# Fitting a nanobody to a HicA family toxin

The surface this nanobody covers spans a helix, neighbouring strands and loops, and mixes charged side chains with hydrophobic ones. It belongs to the target, a HicA family addiction module toxin from Chloroflexota.

Target sequence: MTRLPQIKGDRLVKALQKKDWYIDRSHGSHVIMRNDNKPGSKVVIPVHNKPIKPGILSNILKTTELTIEEIKGLL

Starting nanobody: QVKLEESGGGLVQAGGSLRLSCAASERTESIDRMAWFRQAPGAEREFVAVIRWASGRTYYADSVKGRFTISRDNAKVTVYLQMNNLKREDTAVYFCAVKISRSSGGTYEIDEYWGQGTQVTVSS

Predicted complex (target, then binder):
């Protein structure tokens, strides 16, 4: 069982930008990101003063096709 | 507020070259991307090129591929547009744009800023 890291949304946005995800728009405290090399894809990043909930982070990792190790190296 | 300072426009003969510059007054860590747009008289503003700031990847409108190159200098927080083999239809006001994000006090702000534009005129 792999324990997901405690990552805040603003840090994850910056990490994803290093992998060519770009900010499409925001809606409240949520940031919508896209990647032109993955057509039709988008991720929604909650940017609160709390770490991203594990279920949300897991879905983001699946959609972006990034491993936990890759994300940690981009923080 | 972010200030964008564009330069490098002018009059050039068809087939010639120009290099546009745009410096931003913002920290690089807040920049999502910088882009060039252009607007000919009576037309809508159209996309020319974009560079994703963190990755360095670039994308171009079909009309300029192979002729224009966007690049950046991280240290100067500056984006460039090298325009080669210019054609009469490239005549337009060229605008620099930046999309930035800031996180503060539990809120997340995304803003887009535009330069005042620089005229490029291609004579035959």
């Amino acid at each position: 069982m792999t324990r997901l890291p405690q990552i805040k949304g603003d840090r994850l946005v910056k990490a994803l930008q290093k992998k060519d995800w770009y900010i499409d728009r925001s809606h409240g405290s949520h940031v919508i990101m896209r990647n032109d090399n993955k057509p039709g894809s988008k991720v929604v990043i909650p940017v609160h003063n709390k770490p991203i909930k594990p279920g949300i982070l897991s879905n983001i990792l699946k959609t972006t096709e990034l491993t936990i190790e890759e994300i940690k190296g981009l923080l | 507020q972010v200030k964008l300072e564009e330069s490098g426009g002018g009059l050039v003969q068809a087939g010639g070259s120009l290099r546009l510059s745009c410096a931003a007054s913002e920290r690089t860590e807040s920049i999502d991307r910088m882009a060039w747009f252009r607007q000919a008289p009576g037309a809508e503003r159209e996309f020319v090129a974009v560079i994703r700031w963190a990755s360095g990847r670039t994308y171009y409108a079909d009309s300029v591929k192979g002729r224009f190159t966007i690049s950046r200098d991280n240290a100067k927080v500056t984006v460039y547009l090298q325009m080669n083999n210019l054609k009469r239809e490239d005549t337009a006001v060229y605008f620099c744009a930046v999309k930035i994000s800031r996180s503060s006090g539990g809120t997340y702000e995304i803003d887009e800023y535009w330069g005042q534009g620089t005229q490029v005129t291609v004579s035959s």

All structures and outcomes here are computed predictions, untested by experiment. Each variant is compared with its parent, the best design so far. Numbering runs sequentially along each chain, without an antibody scheme, and residues are the nanobody's unless marked as the target's.

## 1. Y to E at position 108

Q: Does this CDR3 edit improve predicted binding, or is it a liability?

A: It's a predicted liability. Y108 lies against target I23, V31 and V47, whereas the variant has no reliably modelled pose. A charge is probably unwelcome on that hydrophobic patch.

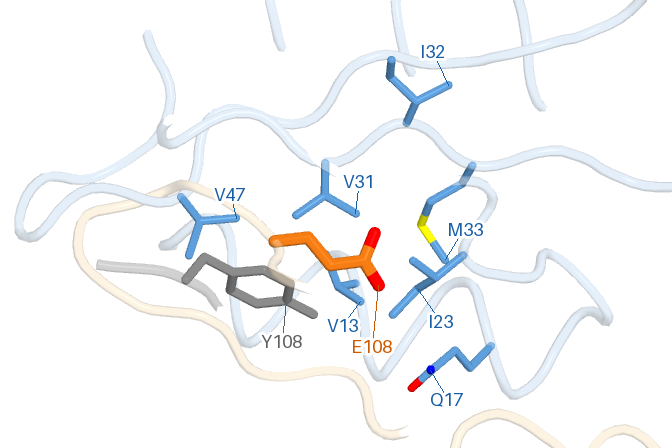
Y to E at position 108, overlaid on the parent's pose near target I23, V31 and V47, with the old side chain gray, the new orange and target residues blue. Each close-up shows one of several predicted models, with close polar atoms joined by dashes; the description keeps to bonds found in a majority of the models.

## 2. Y to V at position 108

Q: In which direction does valine push modelled binding?

A: Nowhere much; the prediction stays put, and so does the parent. Valine loses target I23 but keeps target V31 and V47, suggesting that the aromatic ring is dispensable.

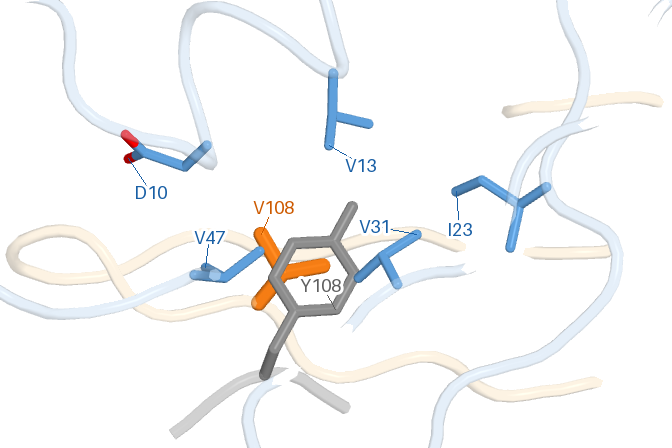
Y to V at position 108, with target I23, V31 and V47.

## 3. S to A at position 55, I to V at position 110

Q: Does this variant enhance predicted binding?

A: Yes, it is predicted to, and it becomes the parent. In CDR2, A55 gives up serine's hydrogen bond to target D20 but still rests against it. In CDR3, V110 keeps target I23 and S26 while losing target R25, and Y108 gains contact with target D10. Neither edit can be credited alone.

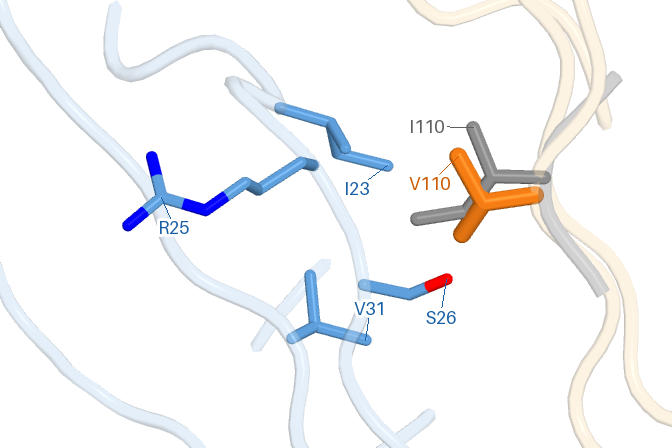
I to V at position 110, with target I23, R25 and S26.

## 4. Y to A at position 108

Q: Does alanine here compromise computed binding?

A: Yes, severely, in the prediction. The parent's Y108 covers target D10, V31 and V47, and no dependable pose emerges with alanine. A methyl group is probably too small for this patch.

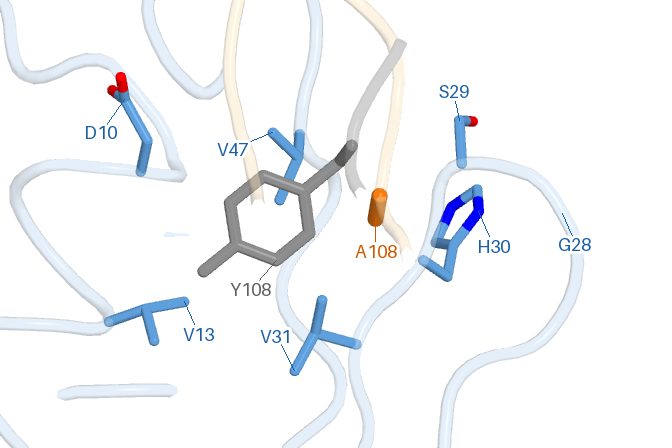
Y to A at position 108, with target D10, V31 and V47.

## 5. S to I at position 101

Q: Is this CDR3 edit a predicted improvement or a liability?

A: It's a large predicted liability. S101 only grazes target Q17 and I23, and the isoleucine variant cannot be placed with confidence. There may be too little room for a branched side chain.

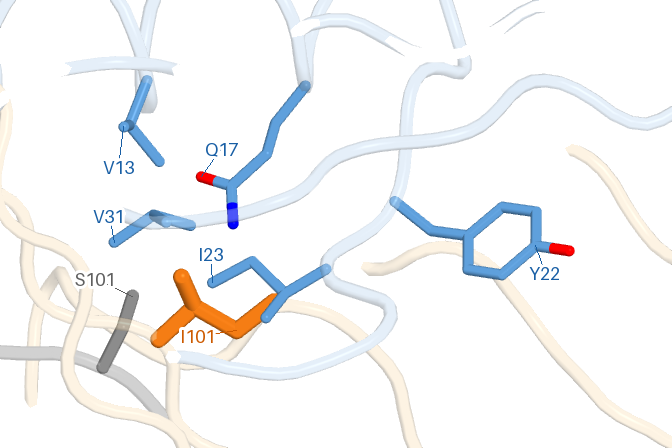
S to I at position 101, overlaid on the parent's pose near target Q17 and I23.

## 6. S to A at position 101

Q: Which way does alanine move expected binding?

A: Upward, as modelled, and the edit is carried forward. Serine brushes target Q17 and I23, while alanine brushes only the latter. These faint contacts don't explain the gain, though a small nonpolar group may suit a tight space.

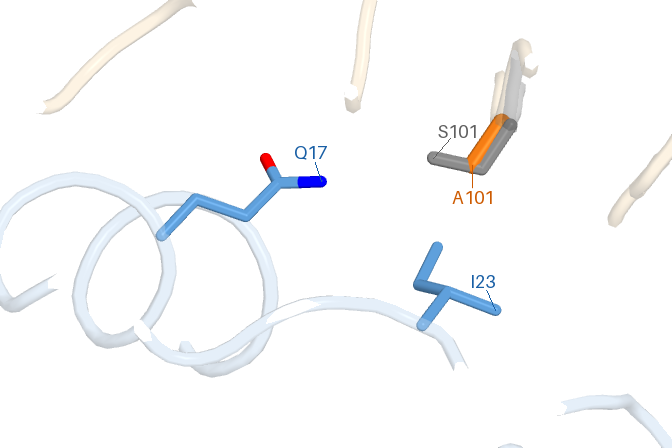
S to A at position 101, with target Q17 and I23.

## 7. R to S at position 33, V to A at position 110

Q: Does this pair enhance modelled binding?

A: No, it sharply reduces modelled binding. In the parent, R33 of CDR1 hydrogen-bonds to the backbone of target I23, and V110 touches target S26. Shortening both leaves the pose uncertain, and either edit could be responsible.

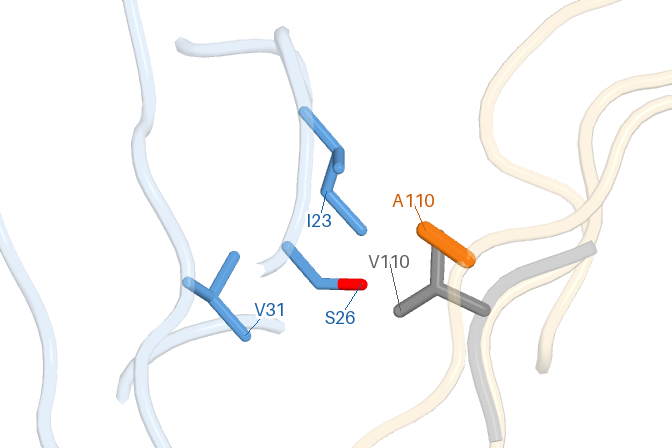
V to A at position 110, with target I23, S26 and V31.

## 8. Y to A at position 108

Q: Tell me if this edit compromises predicted binding now that the parent carries A101.

A: Yes, predicted binding again suffers badly. Where tyrosine meets target D10, V31 and V47, alanine keeps only the last. Its new backbone hydrogen bond with target G28, and closer contact between A101 and target I23, apparently cannot replace the lost bulk.

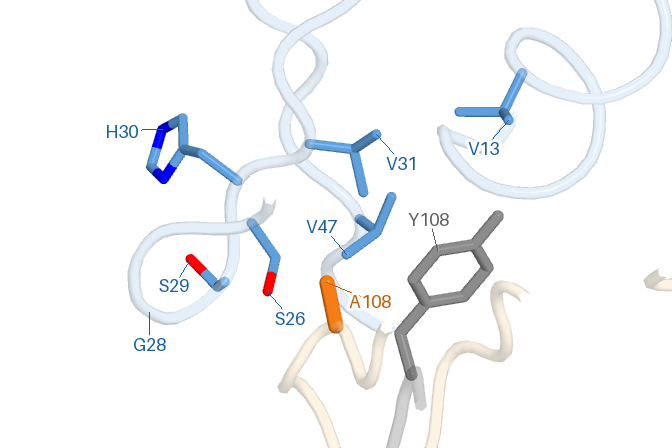
Y to A at position 108, with target G28, V31 and V47.

## 9. Y to M at position 108

Q: Does methionine improve computed binding, or is it a liability?

A: It improves computed binding, giving a new parent. M108 keeps target D10 and trades target V31 and V47 for target V13 on the helix. S103 also settles against target D10, and G106 forms a backbone-to-backbone hydrogen bond with target H48. A flexible hydrophobic chain may let CDR3 sit more comfortably.

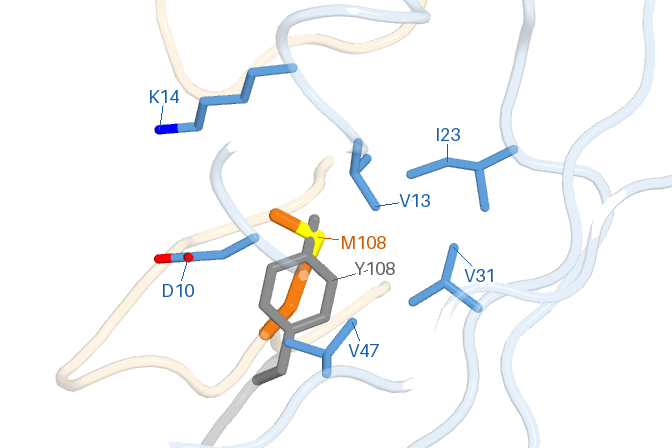
Y to M at position 108, with target D10, V13, V31 and V47.

## 10. D to E at position 32

Q: In which direction does this CDR1 edit push predicted binding?

A: Steeply downward, by prediction. E32 retains aspartate's contacts with target Y22 and I23 but loses the hydrogen bond to target Q17. R33 loses its bond to the target backbone, R52 its salt bridge with target D20, and A54 its contact with target K18. New contacts from K99, G106 and T107 don't compensate. The charge is unchanged, so extra length probably disturbs the fit.

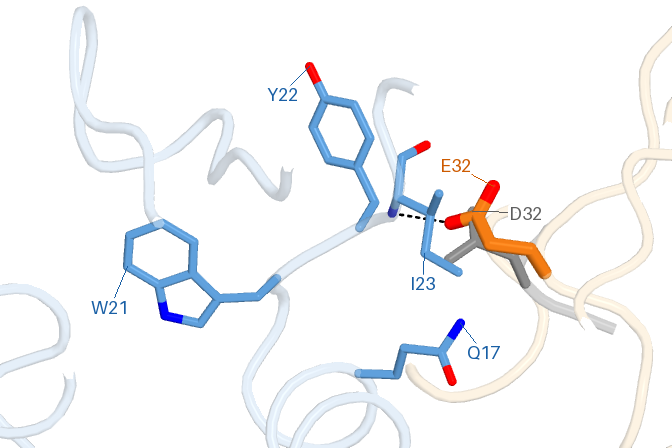
D to E at position 32, with target Q17, Y22 and I23.

## 11. R to L at position 33

Q: Does the leucine variant enhance expected binding?

A: No, expected binding falls a long way. Leucine leans on target Y22, but its side chain cannot make arginine's hydrogen bond to the backbone of target I23. Although K99 gains bonds to that strand, R52 loses its salt bridge with target D20. Arginine may help align the neighbouring loops.

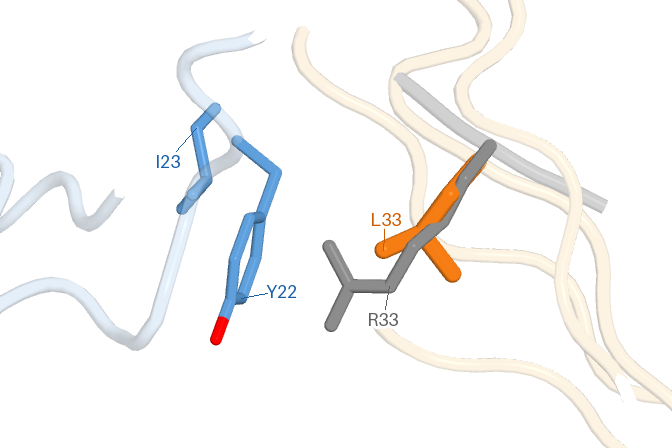
R to L at position 33, with target Y22 and I23.

## 12. A to Y at position 54

Q: Does this CDR2 edit compromise modelled binding?

A: Yes, modelled binding is heavily compromised. Alanine sits against target Q17 and K18, and tyrosine keeps both while adding target K14. The contacts don't account for the loss, though the ring may crowd the helix.

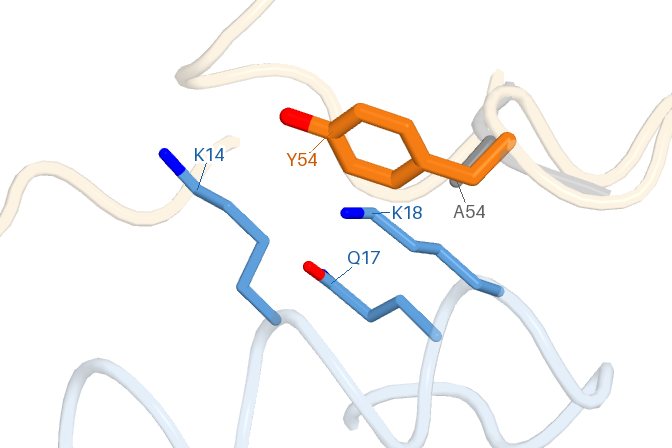
A to Y at position 54, with target K14, Q17 and K18.

## 13. E to D at position 29, R to K at position 52

Q: Do these edits help predicted binding or hurt it?

A: They hurt predicted binding. Position 29 in CDR1 still skims target K14, and K52 preserves the salt bridges with target D20 and D36 and the contact with target Y22. R33 and M108 even gain packing. The contacts leave the decline unexplained, and neither edit is tested alone.

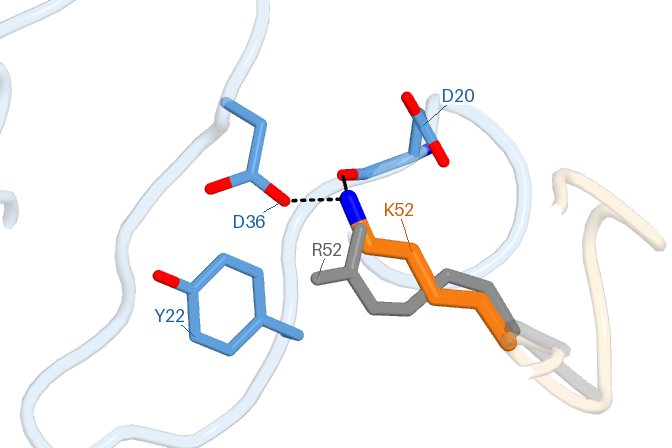
R to K at position 52, with target D20, Y22 and D36.

## 14. I to V at position 100

Q: Where does this CDR3 edit push computed binding?

A: Computed binding stays about level, and the parent is kept. Neither side chain has lasting contact with the target, which probably explains the tolerance.

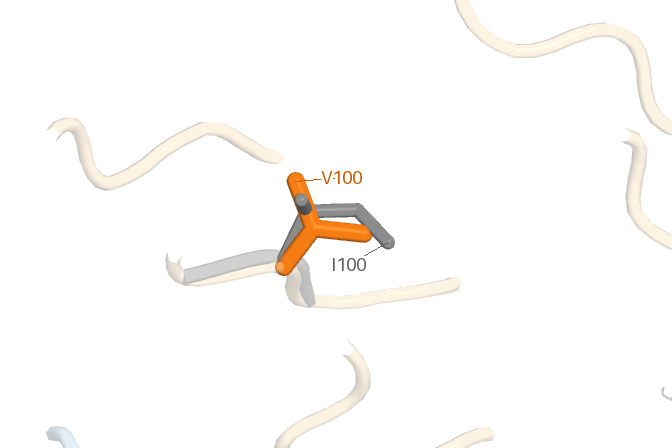
I to V at position 100, with no target residue near enough to draw.

## 15. M to V at position 108

Q: Does the valine variant enhance predicted binding?

A: No, predicted binding is essentially unaltered, so M108 stays. Valine keeps target D10 and exchanges target V13 for target V31 and V47, while G106 loses its bond with target H48. The two hydrophobic arrangements appear comparable.

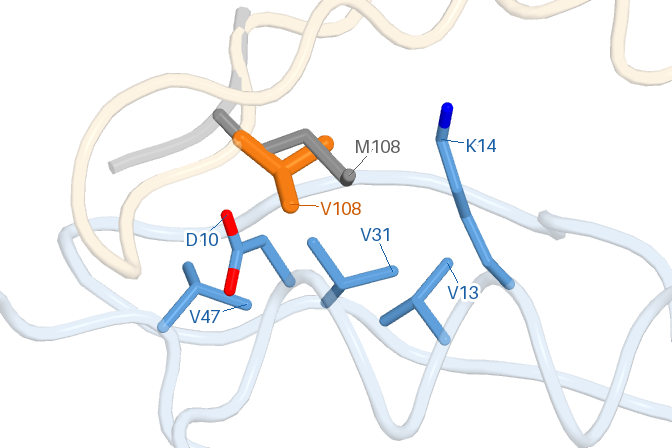
M to V at position 108, with target D10, V13, V31 and V47.

## 16. R to F at position 52, M to V at position 108

Q: Tell me if this pair compromises modelled binding.

A: Yes, modelled binding drops greatly. F52 still touches target Y22 but cannot form salt bridges with target D20 and D36, and both A55 and Y59 lose hold of target D20. V108 again meets target V31 and V47, and G106 again loses its bond. Since V108 alone is neutral, the likely cause is removing arginine from beside an acidic patch.

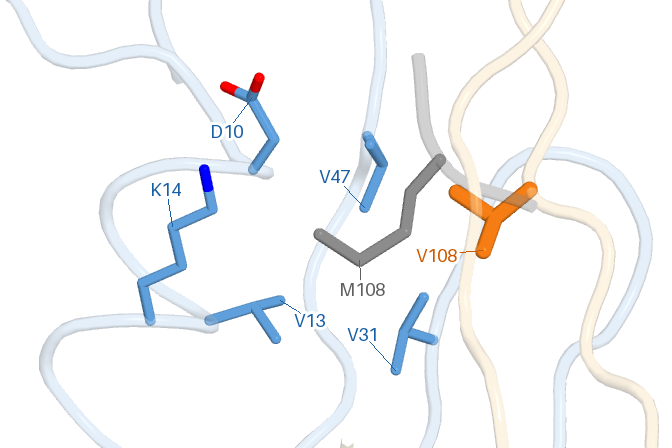
M to V at position 108, with target D10, V13, V31 and V47.

## What this target wants

The best design is variant 9, predicted to bind far better than the start. It carries S to A at position 55, S to A at position 101, Y to M at position 108 and I to V at position 110.

Final nanobody: QVKLEESGGGLVQAGGSLRLSCAASERTESIDRMAWFRQAPGAEREFVAVIRWAAGRTYYADSVKGRFTISRDNAKVTVYLQMNNLKREDTAVYFCAVKIARSSGGTMEVDEYWGQGTQVTVSS

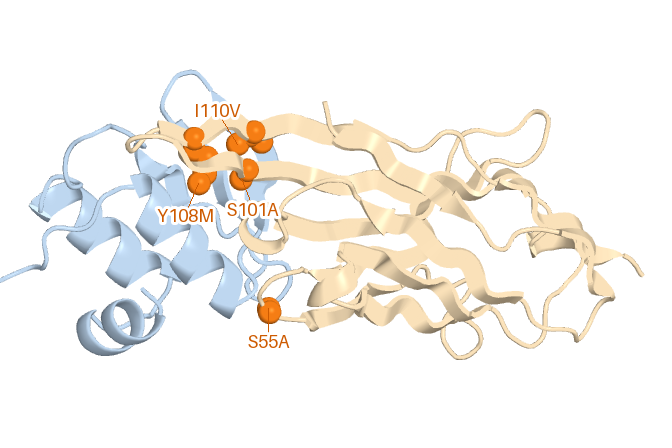
The final complex, with the target pale blue, the nanobody pale orange and side chains that differ from the start as orange spheres.

In CDR1, the predictions favor the short acidic D32, which bonds to target Q17, and R33, which joins it in bonding to the backbone of target I23. In CDR2, they favor R52 facing target D20 and D36, with R57 and Y59 also engaging target D20, and a small A54 against the helix.

In CDR3, they favor alanine at 101 and a substantial hydrophobic side chain at 108, where methionine beats tyrosine and valine roughly matches each in separate comparisons. S103 and G106 add hydrogen bonds to target D10 and H48, respectively. A55 and V110 are supported only as a pair.

The predictions argue against glutamate or alanine at 108, bulk at 54 or 101, a longer acid at 32, and hydrophobic replacements for R33 or R52.